The target is aminodeoxychorismate/anthranilate synthase component II from Gammaproteobacteria.

Target sequence: MILMIDNYDSFTYNLVHYCQSLGANLVVKRNDEVTIADIAALNPDKIMISPGPCDPSKAGISMAVIEAFAEKLPILGVCLGHQAIAQVFGANIVRAPKVMHGKTSEIHHRQQGVFQHLPSPFKATRYHSLCIENASLPQEFSLTAWTEDDGQADTIIMGIAHKSLSLQGVQFHPESIATECGMQLIKNFLQ

Starting binder sequence: GKEEIEKKRDELMKIAESGDNSKEALIEISAFLIERRFENGGYLTRKQEKLHKIYLKNLKKYLQ

The predicted pose of the binder on its target:
């Protein structure tokens, strides 16, 4: 059973449908309708943390869930969820150089974690105004994906993975129909 | 303008209600909804939410 923490994103159920098409059994809980004790009682096999508005400190229980369960079970964060994972470990979440509101970017990656068996690069939908500040990425994390499409000299972090825990994030939206290979990425997490 | 947005929504509603789950139809509907959410400060209007619900049904069929 997969627990989805819904951060009140209109597209959370796109992500749910992708997981269900892969045979996953999901329970969906909003970020203000569940406690850590409730989650422990549900006893999920894995947790996903959805996209959402604002920044990680406004994402209800999402950071507390990462703190409580990252050493116990696999977690994937998408967009806001990705930022929340990084912030729990001390990264700074800053304004992105360019606000993305549904356009695609080329995602380069290293075949690590959820990126296994995906072409590099691939096109993915981005919808975010915030990103992880490059210099603040904690040493516990590997950079697993990036883009150079924003017209900046520096790359923008598009994927992270903890070096010893099953704890991964992606900044883009694998649940968008315009994202190439989004189904395979989600499958890589669910397996 | 507002009138153009409502006309486009109604056009896409007809496409969605016909059950068209082609990749092209899904891309067009999702692009519209993404842009509307951005322009509306993070939410969809009631009629846009209705379109989104039908889109989700069609997406589920496409993914099968």
């Amino acid at each position: 059973m997969i627990l989805m923490i819904d951060n009140y994103d209109s597209f959370t159920y796109n992500l749910v449908h992708y997981c269900q098409s892969l045979g996953a059994n999901l329970v969906v809980k909003r970020n203000d309708e569940v406690t850590i004790a409730d989650i422990a009682a549900l006893n999920p096999d894995k947790i996903m943390i959805s996209p959402g508005p604002c920044d990680p400190s406004k994402a209800g229980i999402s950071m507390a869930v990462i703190e409580a369960f990252a050493e116990k079970l696999p977690i994937l964060g998408v967009c806001l969820g990705h930022q929340a994972i990084a912030q729990v470990f001390g990264a700074n979440i800053v304004r992105a150089p360019k606000v993305m509101h549904g356009k695609t970017s080329e995602i380069h990656h290293r075949q690590q974690g959820v990126f296994q068996h995906l072409p590099s690069p691939f096109k993915a939908t981005r919808y975010h105004s915030l990103c992880i500040e490059n210099a603040s990425l904690p040493q516990e994390f590997s950079l697993t994906a990036w883009t150079e499409d924003d017209g900046q000299a520096d790359t923008i972090i598009m994927g992270i993975a903890h070096k010893s825990l099953s704890l991964q994030g992606v900044q883009f939206h694998p649940e968008s129909i315009a994202t190439e290979c989004g189904m395979q990425l989600i499958k890589n997490f669910l397996q | 303008g507002k009138e153009e947005i409502e006309k486009k929504r109604d056009e896409l509603m007809k496409i969605a209600e016909s059950g068209d789950n082609s990749k092209e139809a899904l891309i067009e509907i999702s692009a519209f909804l993404i842009e509307r959410r951005f322009e509306n400060g993070g939410y969809l209007t009631r009629k846009q939410e209705k379109l989104h619900k039908i889109y989700l049904k069609n997406l589920k069929k496409y993914l099968q």

All structures here are models, and every effect on binding is a prediction untested by experiment.

The first variant makes the replacement I34R in the binder's second helix, where Ile34 rests against the target's Phe11 and Tyr127. It ranks higher than the start and becomes the reference, the design that subsequent variants build on and are compared with. Arginine keeps both contacts, hydrogen-bonds to the Tyr127 backbone and forms a salt bridge with the target's Glu175. Its long stem and charged tip probably suit this mix of aromatic and acidic neighbors.

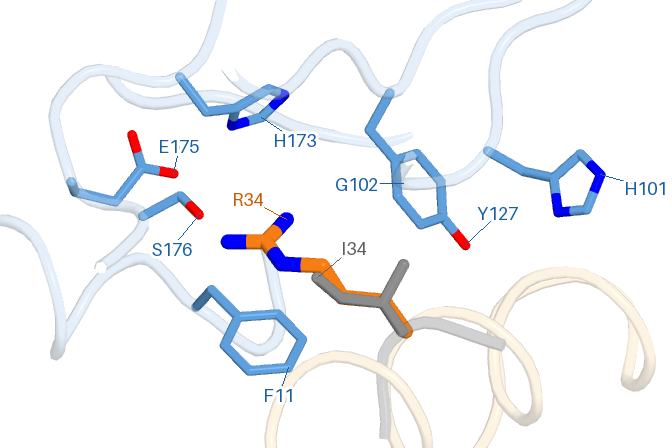
I34R near the target's Phe11, Tyr127 and Glu175, with the old side chain gray, the new one orange and target residues blue. These views use one predicted model apiece and draw its polar contacts as dashes; the text goes by what most predictions agree on, which may be fewer bonds.

R37I, F38Q and L63Y come together. On the target, Arg37 engages Asp9 and Ser10, Phe38 meets Val99, His101 and the Tyr127 backbone, and Leu63 lies against His17 and Tyr18. Computed binding drops sharply. No reliable bound arrangement emerges, and the blame cannot be assigned to one replacement.

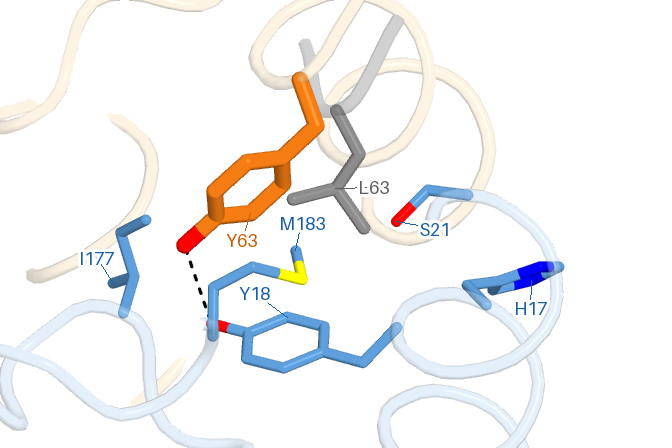
L63Y beside the target's His17 and Tyr18.

L63H alone changes that same third-helix leucine. The predicted effect is strongly negative, and the binder's placement becomes uncertain. The target's His17 and Tyr18 may need a nonpolar partner of leucine's shape, which a polar ring imitates poorly.

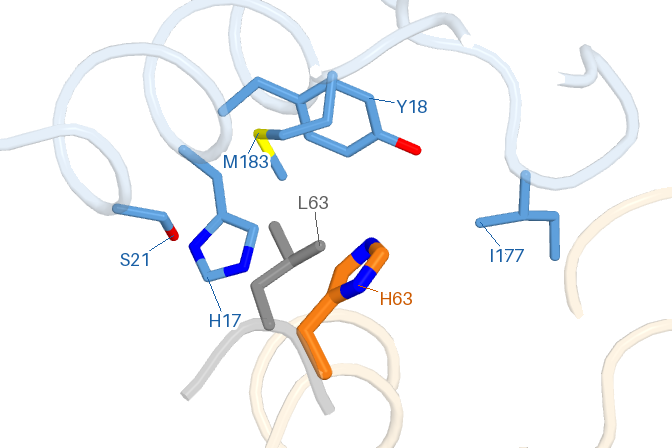
L63H with the target's His17 and Tyr18.

S30D alters a second-helix serine that only grazes the target's Phe11. This variant ranks much higher and becomes the reference. Aspartate hydrogen-bonds to the target's Ser176 and touches Ile177, while the binder's Arg34 gains a hydrogen bond to His173 and packing against Glu175 and Ser176. The carboxylate probably both anchors the helix and helps position the arginine, one turn away.

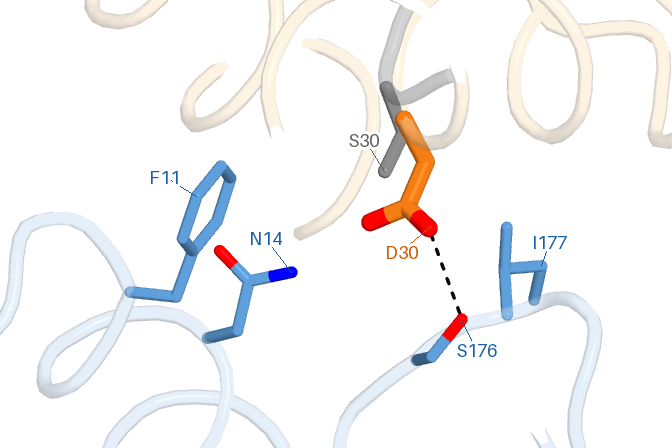
S30D near the target's Ser176 and Ile177.

The next variant combines L33M, L44Y and H52N. Leu33 contacts the target's Phe11, the loop residue Leu44 contacts Ser10, and His52 touches both while hydrogen-bonding to the Ser10 backbone. Computed binding goes down. Met33 and Tyr44 only skim the target, and Asn52 has no lasting contact. A looser hold around Ser10 and Phe11 is a plausible shared cause.

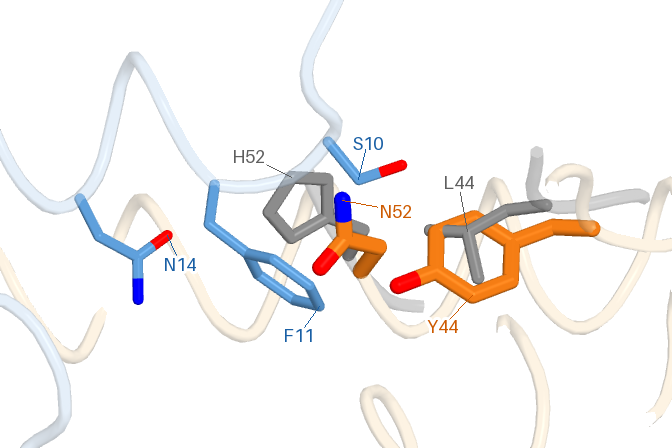
H52N and L44Y around the target's Ser10 and Phe11.

D30H replaces the aspartate that meets the target's Ser176 and Ile177. The variant ranks lower. Histidine settles against the target's Phe11 instead, and the binder's Arg34 loses the contacts it gained with Asp30. This supports the idea that the two binder residues cooperate.

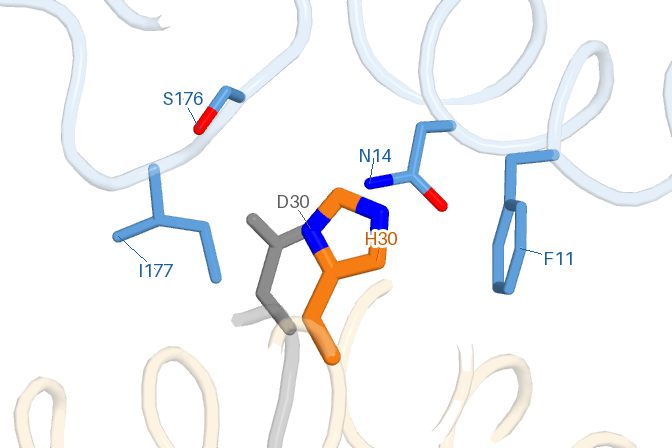
D30H among the target's Phe11, Ser176 and Ile177.

R34Y is joined by E39D and Y43Q. Arg34 reaches the target's Phe11, Tyr127, His173, Glu175 and Ser176, whereas Glu39 only brushes His101 and Tyr43 makes no persistent contact. The set is predicted to destabilize the complex greatly. Tyrosine keeps much of the packing and hydrogen-bonds to Glu175, but cannot form the salt bridge. That loss is a likely contributor, though it is not isolated here.

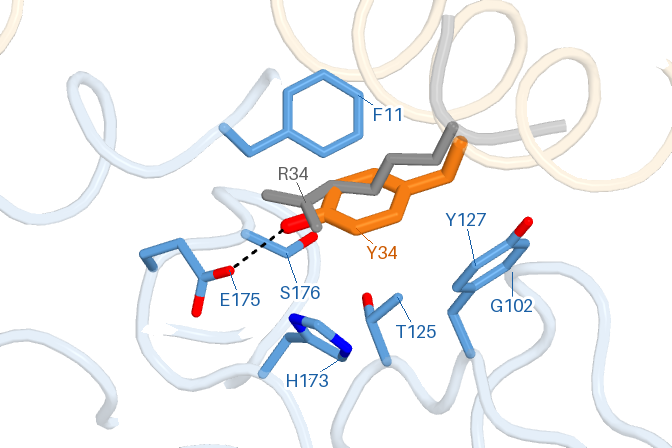
R34Y with the target's Tyr127, His173 and Glu175.

R37Q exchanges a second-helix arginine that pairs with the target's Asp9 and leans on Phe11. Computed binding goes up, making this the reference. Glutamine stays against Phe11 and hydrogen-bonds to both Asp9 and Ser10. A shorter, neutral amide may fit this loop well enough to outweigh the lost salt bridge.

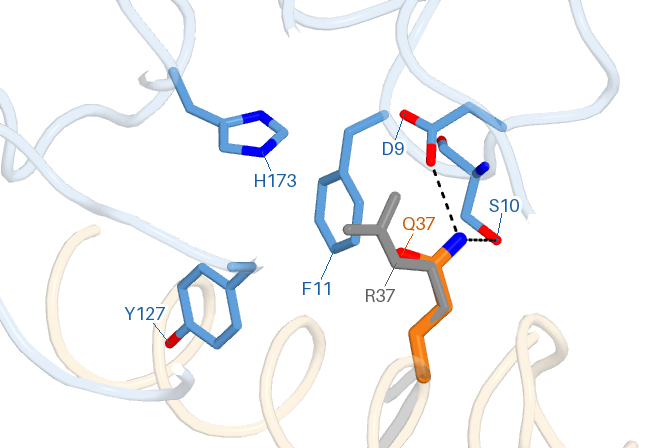
R37Q facing the target's Asp9, Ser10 and Phe11.

K61I changes a third-helix lysine with no regular target contact. The ranking is essentially unchanged, and the reference stays. Isoleucine also remains clear of the target, which probably explains the indifference.

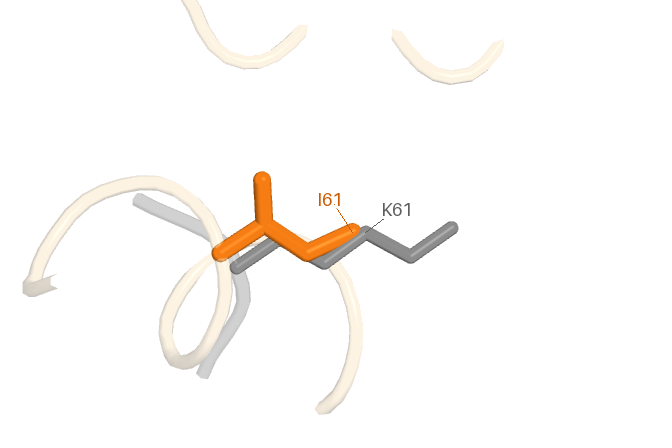
K61I, with no target residue near enough to draw.

R34W returns to the arginine that bonds with the target's His173 and Glu175. The predicted effect is negative. Tryptophan covers the target's Phe11, Tyr127, His173 and Ser176 but makes neither polar link, and the binder's Glu35 lets go of the target's His101. As with tyrosine, aromatic bulk seems a poor substitute for arginine's charged tip.

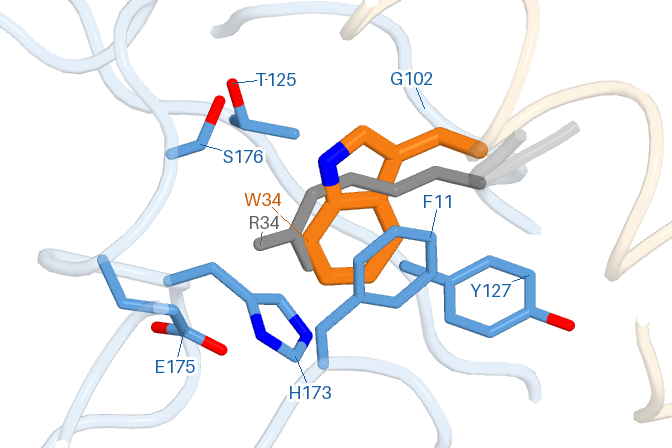
R34W among the target's Phe11, Tyr127, His173 and Glu175.

E28A and L33G are tried together with K61I. Of the old residues, only Leu33 consistently touches the target, at Phe11. The combination is predicted to stabilize the complex, and all three replacements enter the reference. Gly33 hardly reaches Phe11, and Ala28 and Ile61 stay off the target. However, the binder's Asp30 gains a hydrogen bond to the target's Asn14, and Gln37 gains one to the Ser10 backbone. Removing bulk may let the helix settle differently, but no single replacement can be credited.

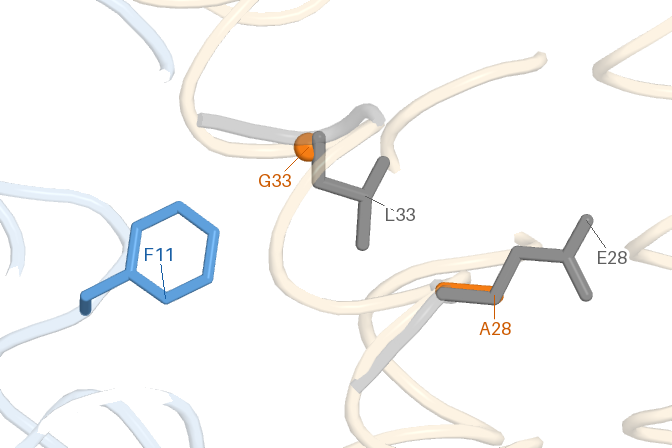
L33G and E28A, shown with the target's Phe11.

L26N replaces a second-helix leucine lying against the target's Ile177. It ranks far lower, and the model no longer finds a dependable binding position. A small polar amide presumably cannot supply the hydrophobic cover that leucine gives Ile177.

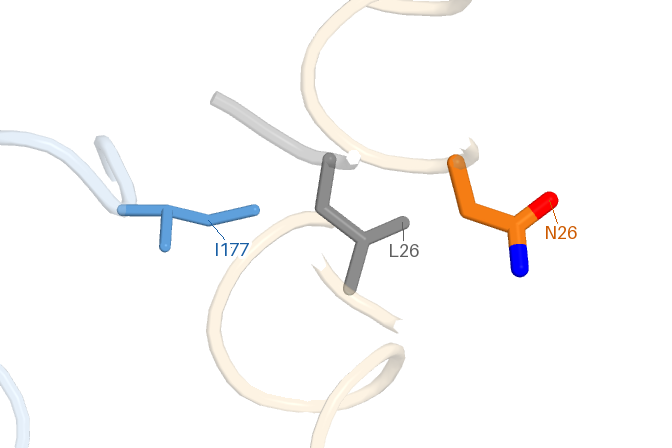
L26N, overlaid on the reference pose, beside the target's Ile177.

I27V, Y55L and L56A each shrink a binder side chain. Ile27 contacts the target's Ile177, Tyr55 lies against Phe11 and Ile177 while hydrogen-bonding to Asn14, and Leu56 meets Tyr13. Computed binding falls steeply. Val27 still reaches Ile177, but Leu55 makes only glancing contacts, and Ala56 trades Tyr13 packing for a backbone hydrogen bond to the target's His17. Weaker packing by the third helix may be responsible, although the effects are not separated.

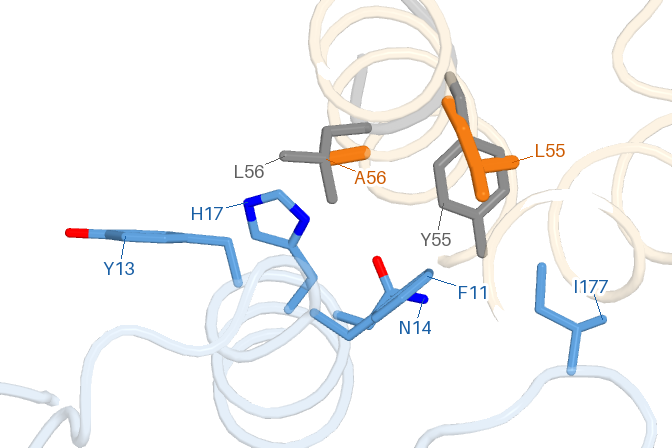
Y55L and L56A near the target's Phe11, Tyr13, Asn14 and Ile177.

L59G removes a third-helix side chain that spans the target's Asn14 and Ile177. A large destabilization is predicted, with no well-defined complex. Glycine probably leaves a gap at the interface and may also weaken the helix.

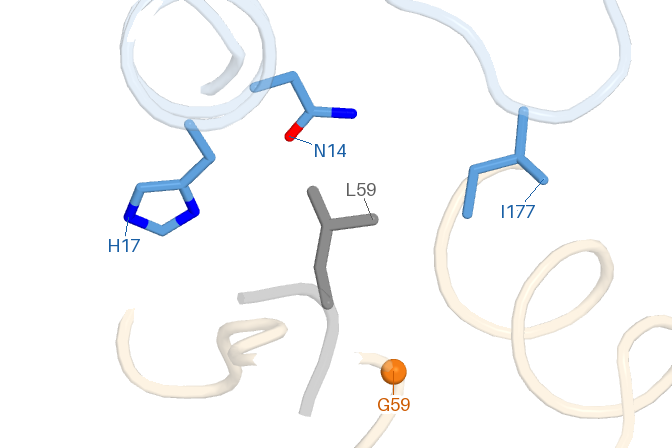
L59G, overlaid on the reference pose, with the target's Asn14 and Ile177.

A31E lengthens a second-helix residue at the fringe of the target's Tyr127. Computed binding holds about level, so the reference is kept. Glutamate only skirts the target's Tyr127 and Ala178, apparently finding no partner for its charge.

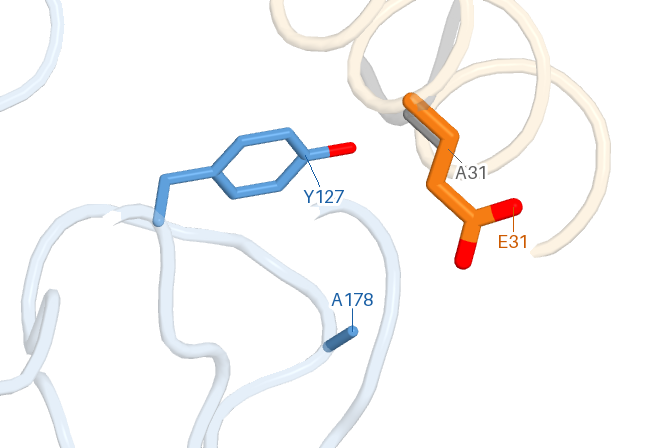
A31E near the target's Tyr127 and Ala178.

L26Y, E35Y and G41W introduce aromatic rings. Leu26 sits on the target's Ile177, Glu35 hydrogen-bonds to His101, and the loop residue Gly41 just approaches Pro53. The variant ranks much lower. With no trustworthy placement to inspect, crowding by the rings is only a guess.

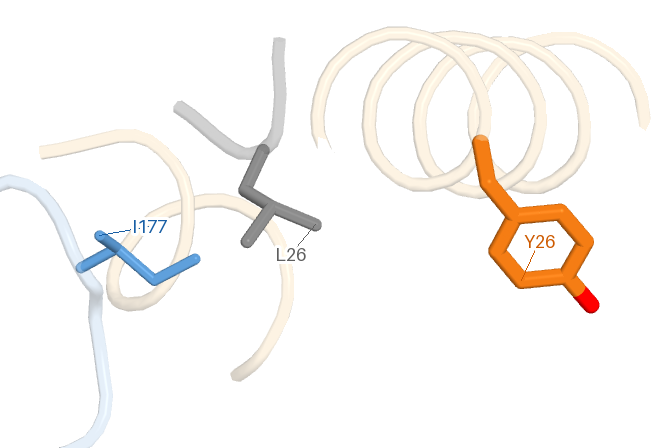
L26Y, overlaid on the reference pose, next to the target's Ile177.

L26W, R34K and L63M change the binder's contacts with the target's Ile177, its His173 and Glu175, and its His17 and Tyr18, respectively. The predicted effect is heavily negative, and the bound arrangement is unresolved. Lysine keeps the charge and methionine stays nonpolar, so shape may matter too, though the bulky tryptophan could account for the result alone.

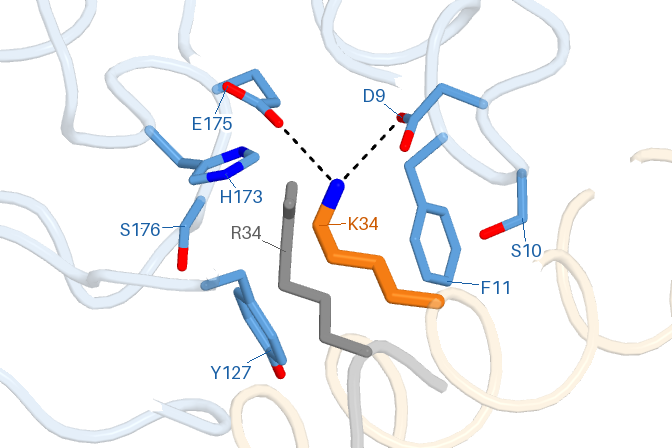
R34K with the target's Tyr127, His173 and Glu175.

The best design carries E28A, S30D, L33G, I34R, R37Q and K61I. It ranks far above the start, and its interface is modeled with confidence.

Its sequence is: GKEEIEKKRDELMKIAESGDNSKEALIAIDAFGRERQFENGGYLTRKQEKLHKIYLKNLKIYLQ

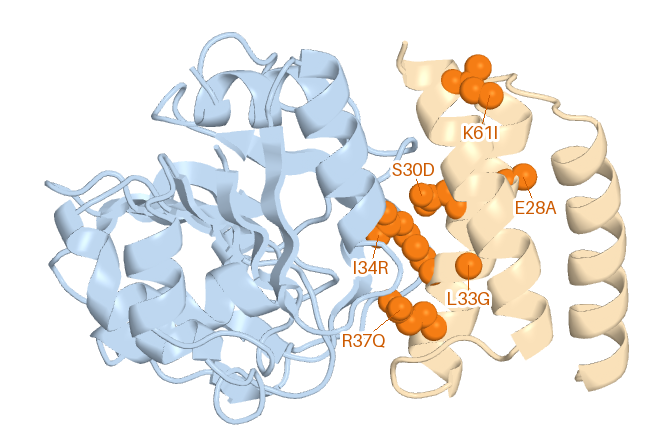
The whole final complex, with the target pale blue, the binder pale orange and side chains that differ from the start as orange spheres.

For this target, the predictions favor a polar network on the binder's second helix. Position 30 suits aspartate, which accepts hydrogen bonds from the target's Asn14 and Ser176. Position 34 suits arginine, which lies against Phe11 and Tyr127 and bonds with His173 and Glu175. At position 37, glutamine is preferred to arginine for the target's Asp9 and Ser10.

Around that network, the models favor fitted nonpolar side chains: the binder's Leu26 and Leu59 on the target's Ile177, and Leu63 against His17 and Tyr18. The binder's Phe38, His52, Tyr55 and Leu56 also look worth keeping, though they were changed only in combinations. Positions 31 and 61 appear tolerant. The predictions argue against polar residues at 26 or 63, glycine at 59, histidine at 30 and aromatic rings in place of Arg34.